Side-chain swaps in a minibinder against a metal-binding protein

The target is a metal-binding protein, or possibly one domain of it, with this sequence: MEPDHGHEYFINRAIEMGAEDAKLLAPKDEVFTGSWVRLKCQFGCGGYGERLTCPPYSPTPQETRKVLDEYESGILVHFPSEENNLKELMADLEREAFLSGYYKSFALAAGPCNFCEECNLEECKHPHKARPSMEACGIDVYKTARNAGYHIEVVKNHKQSQDYFGLLLLE

The binder is a 78-residue miniprotein that starts as: NEYRESSAQIKFFDEEKNRYVKIFIVIRQEGDLYSVFARVRVRLPDGSRKKLEKDKFEVRSLEEALRRIREFIEEALQ

Backbone model:
Amino acid sequence: MEPDHGHEYFINRAIEMGAEDAKLLAPKDEVFTGSWVRLKCQFGCGGYGERLTCPPYSPTPQETRKVLDEYESGILVHFPSEENNLKELMADLEREAFLSGYYKSFALAAGPCNFCEECNLEECKHPHKARPSMEACGIDVYKTARNAGYHIEVVKNHKQSQDYFGLLLLE
Amino acid sequence: NEYRESSAQIKFFDEEKNRYVKIFIVIRQEGDLYSVFARVRVRLPDGSRKKLEKDKFEVRSLEEALRRIREFIEEALQ
């Protein structure tokens, strides 16, 4: 029943696969949710109601809080804005963790799902790799990343570089 | 055969070339096989990325792994 690899292995794997950095954290204590986050999605981005990984299909902040409280460890994964493989990377990392013995491992990505041109809201065509973003789940990514030691600045427009974060829930 | 993993992150400012250097290395041993990944990232003082170099390889001795890592880093930092 013990996993094949410890947490440090997955930190190193994330970096090998293209992440800028990765850090261990305790989701119950170090990942923060906020009810206000959903307002940002509902009135600020184009994914609301259009993707199964976005609200209203993604979990509410309250549901997410309950999920996070069931995890002792997770890995916060940092991507520079010029990296485009975040979604595949997070899905692959989850799969490696699952196959290593982390049976409840689950990845959260960044940004709306893009594996399909148009989301099939009745049945996901990529259920093994499509994952909600941290923000779509009501996670306050700014507070979470800042608490983990990242200095991040507010992006002024869509064309500027920005930091992206994924989260692997391990056990 | 047993499995072992060692990793290192090295960060420094290269005053000669006025640049920040970040080096990541992981060596995994399974039996007689050493699997190595190394990455060198260089940034300018304004934060812009100057260089990103990677090497991935397998060898049959730690001595050879360390030799190739040294060569890779030296080449990447030229």

The site on the target is a helical stretch carrying E8, Y9, I11, N12, R13, I15 and E16, flanked by the loop residues H5 and A19 and a strand holding E20, D21 and A22. The binder faces it mainly with three strands. Every structure and binding effect described here comes from computation, not from measurement. Each step alters the best design so far, called the reference, and is judged against it.

We begin with Y to F at position 3, on the binder's first strand. As far as binding the target goes, this swap is predicted to be beneficial. The tyrosine lies against target H5 and Y9, and so does the phenylalanine, so the contacts do not explain the gain. Possibly the ring does the useful work and the hydroxyl is costly to shield from water. The F3 design becomes the reference.

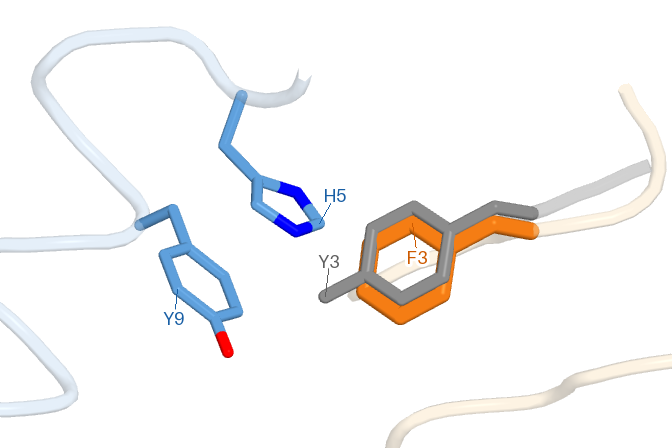
Y to F at binder position 3 beside target H5 and Y9, with the old side chain in gray, the new one in orange and target residues in blue. Here and below, any dashes link polar atoms that lie close in one sampled model; the discussion ignores those that don't recur across predictions.

The variant with S to T at position 48 behaves, in the model, as a binder about equal to the reference. Neither side chain makes lasting contact with the target from this loop, so the extra methyl group presumably has little to act on. S48 stays.

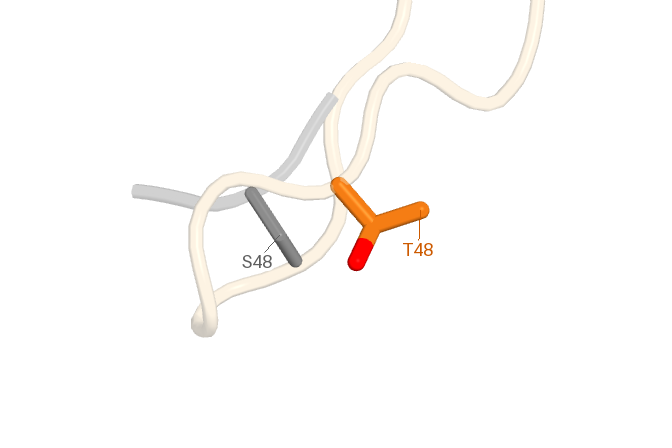
S to T at binder position 48, with no target residue near enough to draw.

F to Y at position 37, on the third strand, likely disfavors complex formation, and strongly. The binder's F37 rests against target E16, whereas the tyrosine variant cannot be placed on the target with confidence. The added hydroxyl may not fit there, though there are no reliable new contacts to check. The swap is dropped.

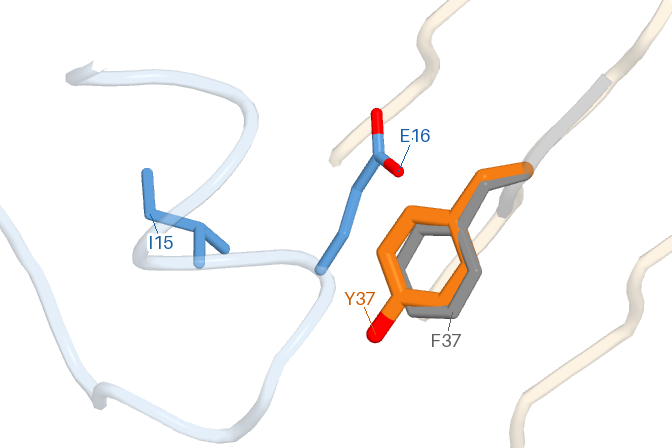
F to Y at binder position 37, overlaid on the earlier pose, with target I15 and E16.

Introducing F to Q at position 24 together with R to K at position 39 sharply lowers the binder's predicted affinity. In the reference, F24 on the second strand covers target N12 and I15, and R39 on the third hydrogen-bonds to the backbone of target A19 and E20. Glutamine gives up a broad nonpolar face, and lysine offers fewer hydrogen-bonding options than arginine. No reliable complex emerges, and the blame cannot be divided. Neither swap is kept.

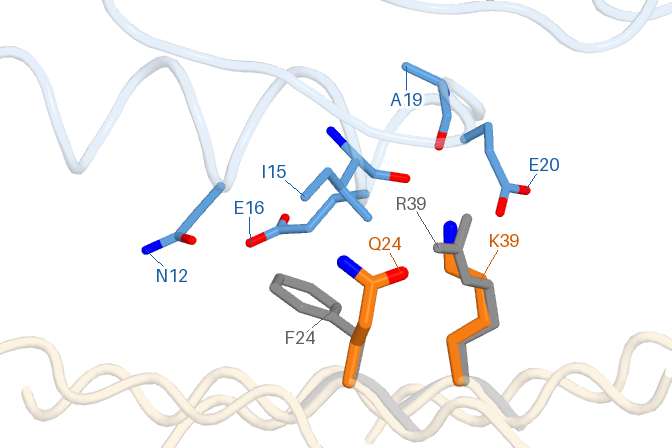
F to Q at binder position 24 and R to K at 39, overlaid on the earlier pose, with target N12, I15, E16, A19 and E20.

Next we look at S in place of F at position 37, and the predicted call is that it greatly reduces binding. The ring that lies on target E16 gives way to a small polar group, and the binder's placement again becomes uncertain. Since both tyrosine and serine fare badly, a plain nonpolar ring seems to suit this spot. F37 stays.

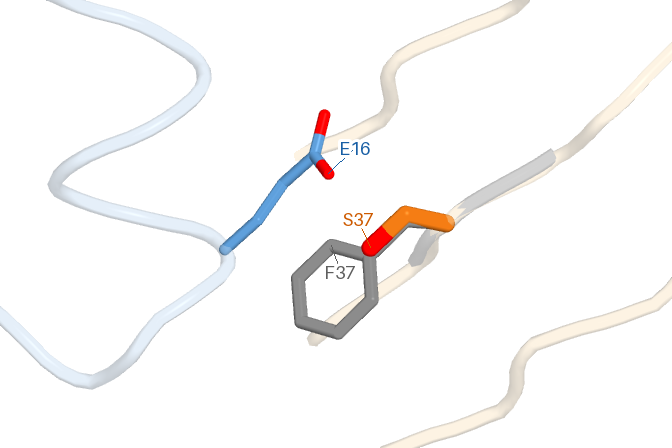
F to S at binder position 37, overlaid on the earlier pose, with target E16.

A quick pass on Q to N at position 9 with F to R at position 24 suggests that the pair badly hurts modelled binding. The binder's Q9, on the first strand, only grazes target D21, while its F24 sits on target N12 and I15. The variant has no dependable pose. Putting a charge against isoleucine is a plausible cause, but the swaps are not tested apart. Both are discarded.

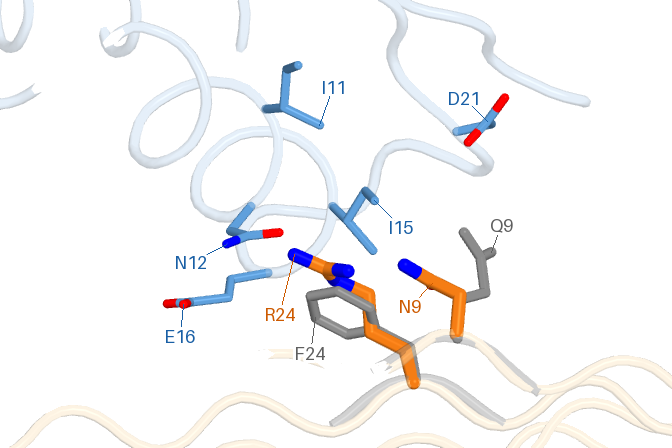
Q to N at binder position 9 and F to R at 24, overlaid on the earlier pose, with target I11, N12, I15, E16 and D21.

For binding to the target, R to L at position 39 combined with R to Y at position 43 is predicted to be highly beneficial. Both lie on the third strand. Binder R39 gives up its hydrogen bonds to the backbone of target A19 and E20, and the leucine just brushes target I15. At position 43, a salt bridge to target E20 becomes a hydrogen bond from tyrosine. Meanwhile the binder's R41 takes over the backbone bonds to A19 and E20.

One reading is that thinning a crowded row of arginines lets the one left between them settle into a better position. Neither swap can be credited alone, and both enter the reference.

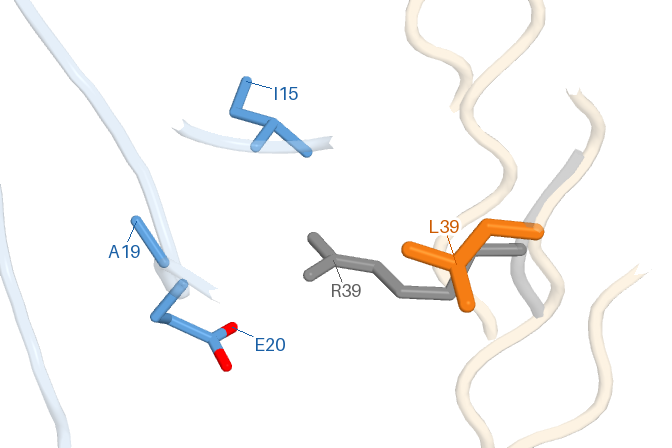
R to L at binder position 39, with target I15, A19 and E20.

The variant with F to A at position 37 is computed to be a compromised binder. Alanine still touches target E16, but with far less surface than a ring. Binder K56 now forms a salt bridge with E16 while also coming near the like charge of target R13, and binder R41 loses its bond to the backbone of target E20. The new salt bridge apparently does not repay the losses, so the reference stands.

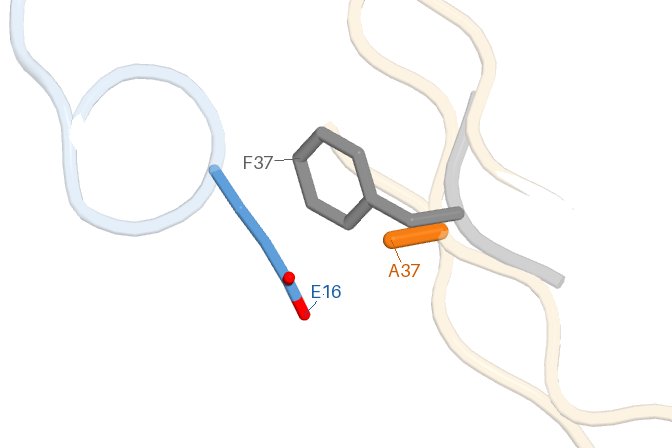
F to A at binder position 37, with target E16.

Q to R at position 9 likely favors complex formation. The binder's glutamine only skims target I15 and D21, whereas the longer, positive arginine forms a salt bridge with D21. Binder R41 loses its bond to the backbone of target A19 and its packing against target E20, but engaging another acidic residue seems to be worth more. R9 is carried forward.

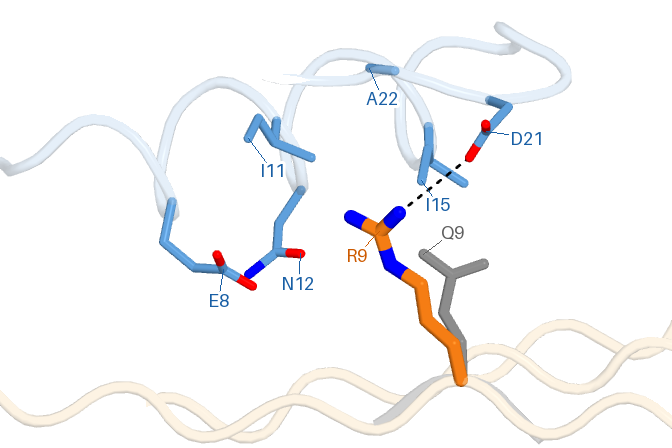
Q to R at binder position 9, with target E8, I11, N12, I15, D21 and A22.

Introducing S to N at position 7 along with F to R at position 37 lowers the expected affinity by a wide margin. In the reference, S7 on the first strand hydrogen-bonds to target N12, and F37 rests on target E16. The variant yields no trustworthy complex. Asparagine may be too bulky for the serine's place, or the missing ring may be enough, and this pair cannot tell us which. Both are dropped.

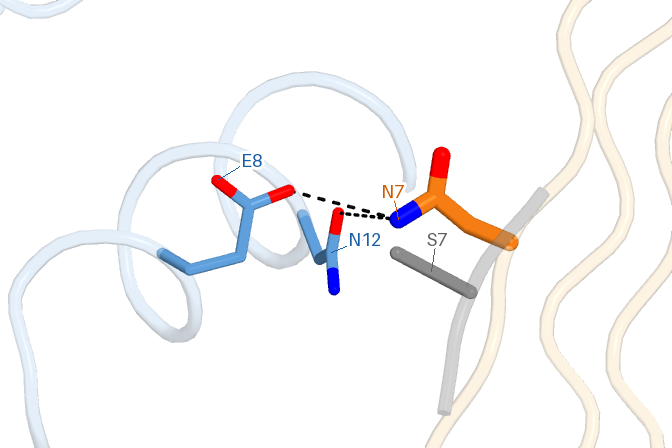
S to N at binder position 7, with target E8 and N12.

We now try K to Y at position 22 with F to N at position 37. The predicted call is reduced binding. K22, on the binder's second strand, loses its salt bridge to target E20, and the tyrosine makes only glancing contact with target I15. Asparagine still touches target E16, but is smaller and more polar than the ring. Binder R41 regains its bond to the target A19 backbone and its packing on E20, apparently without making up the difference. Either swap could be responsible, and neither is kept.

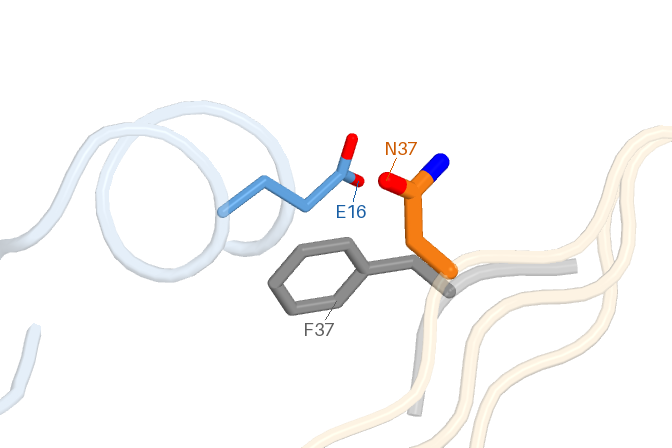
F to N at binder position 37, with target E16.

On a quick pass, F to P at position 24 seems to hurt predicted binding severely. The phenylalanine spans target N12, I15 and E16 in the reference, while proline reaches only I15. Binder S7 also loses its hydrogen bond to N12, although R41 picks up the target A19 backbone. Like the earlier replacements here, proline removes a broad aromatic face, and lacking a backbone NH it may also distort the strand. F24 stays.

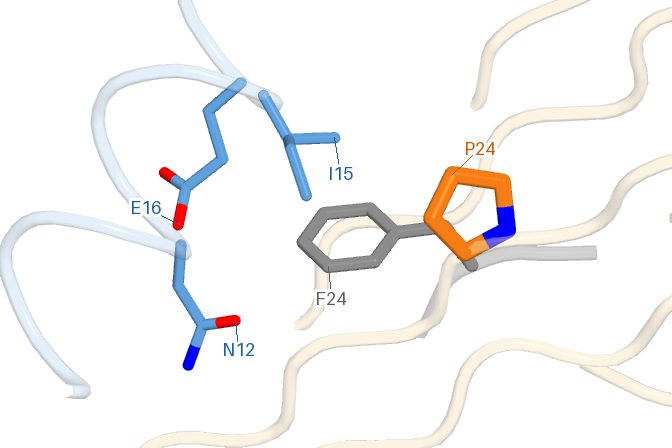
F to P at binder position 24, with target N12, I15 and E16.

Where binding is concerned, E to F at position 5 is predicted to be very detrimental. The binder's E5, on the first strand, lies along target Y9 and hydrogen-bonds to target N12. Phenylalanine cannot make that bond and hardly meets either residue. This spot appears to need a flexible chain with a polar tip, so E5 is retained.

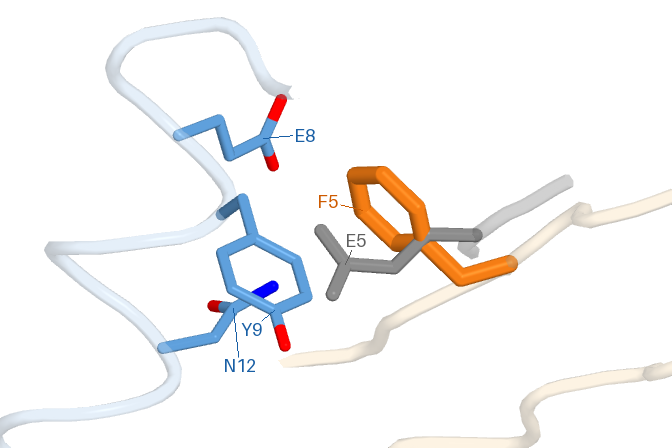
E to F at binder position 5, with target E8, Y9 and N12.

The variant with R to K at position 41 behaves as a weaker binder in the model. Lysine keeps both the salt bridge to target E20 and the hydrogen bond to its backbone, so the contacts leave the loss unexplained. Arginine's wider guanidinium group may hold both with better geometry. R41 stays.

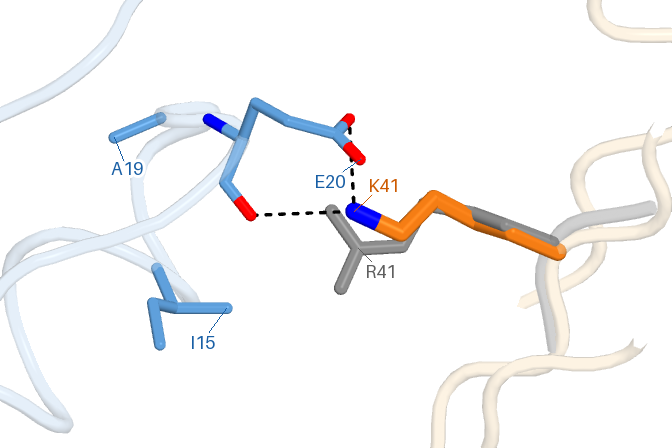
R to K at binder position 41, with target I15, A19 and E20.

F to R at position 37, this time alone, likely disfavors complex formation to a large degree. Arginine might seem a natural partner for target E16, but the ring's packing is gone and no convincing pose results. Repulsion from nearby target R13 could contribute. This swap is thus enough for a large predicted loss, which leaves the effect of asparagine at binder position 7 unknown. The reference is unchanged.

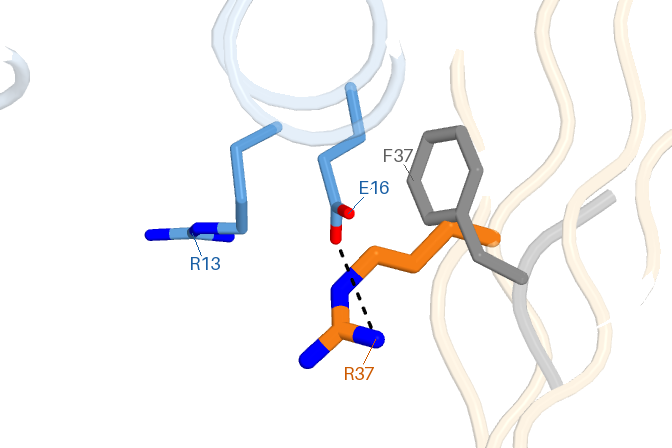
F to R at binder position 37, with target R13 and E16.

Introducing R to K at position 28, on the second strand, lowers the computed affinity. Both side chains form a salt bridge with target E16 and sit near the like charge of target R13, but only arginine also packs against target Y9. In the variant, binder E5 also comes close to the negative E16. Arginine's flat end probably supplies packing that charge alone cannot replace, so R28 stays.

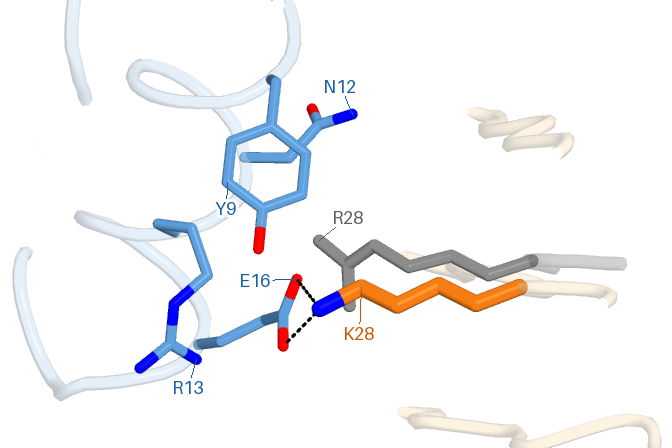
R to K at binder position 28, with target Y9, N12, R13 and E16.

The best design overall carries Y to F at position 3, Q to R at 9, R to L at 39 and R to Y at 43. It is predicted to bind far better than the starting design, with a confidently modelled interface. Its sequence is: NEFRESSARIKFFDEEKNRYVKIFIVIRQEGDLYSVFALVRVYLPDGSRKKLEKDKFEVRSLEEALRRIREFIEEALQ

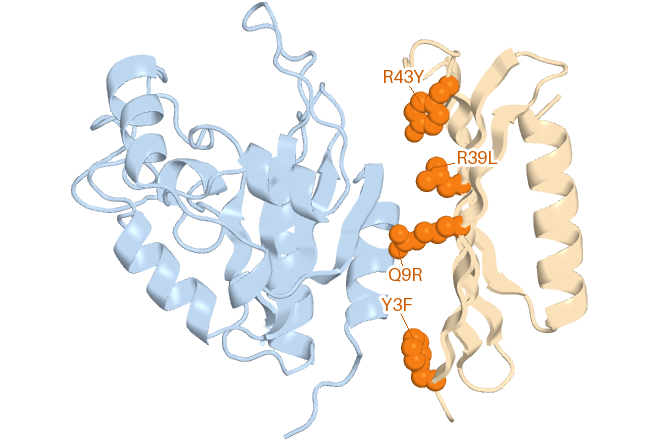
The whole final complex, with the target in pale blue, the binder in pale orange and the side chains that differ from the start as orange spheres.

Along the target's helix, the predictions favor phenylalanines at binder position 3 against H5 and Y9, at 24 across N12, I15 and E16, and at 37 on E16. Between them, binder E5 and S7 supply hydrogen bonds to target N12, and R28 both packs on target Y9 and pairs with target E16. At the acidic strand, they favor arginine at binder position 9 for target D21 and at 41 for target E20. Binder K22 and R49 also pair with E20 in the final model, and L39 with Y43 is preferred to arginines at both places.

The predictions argue against replacing the binder's rings at 24 or 37, even with tyrosine at 37, against proline at 24 or phenylalanine at 5, and against treating lysine as a stand-in for arginine at 28 or 41. Positive charge is favored selectively, where it reaches an acidic partner without displacing an aromatic contact.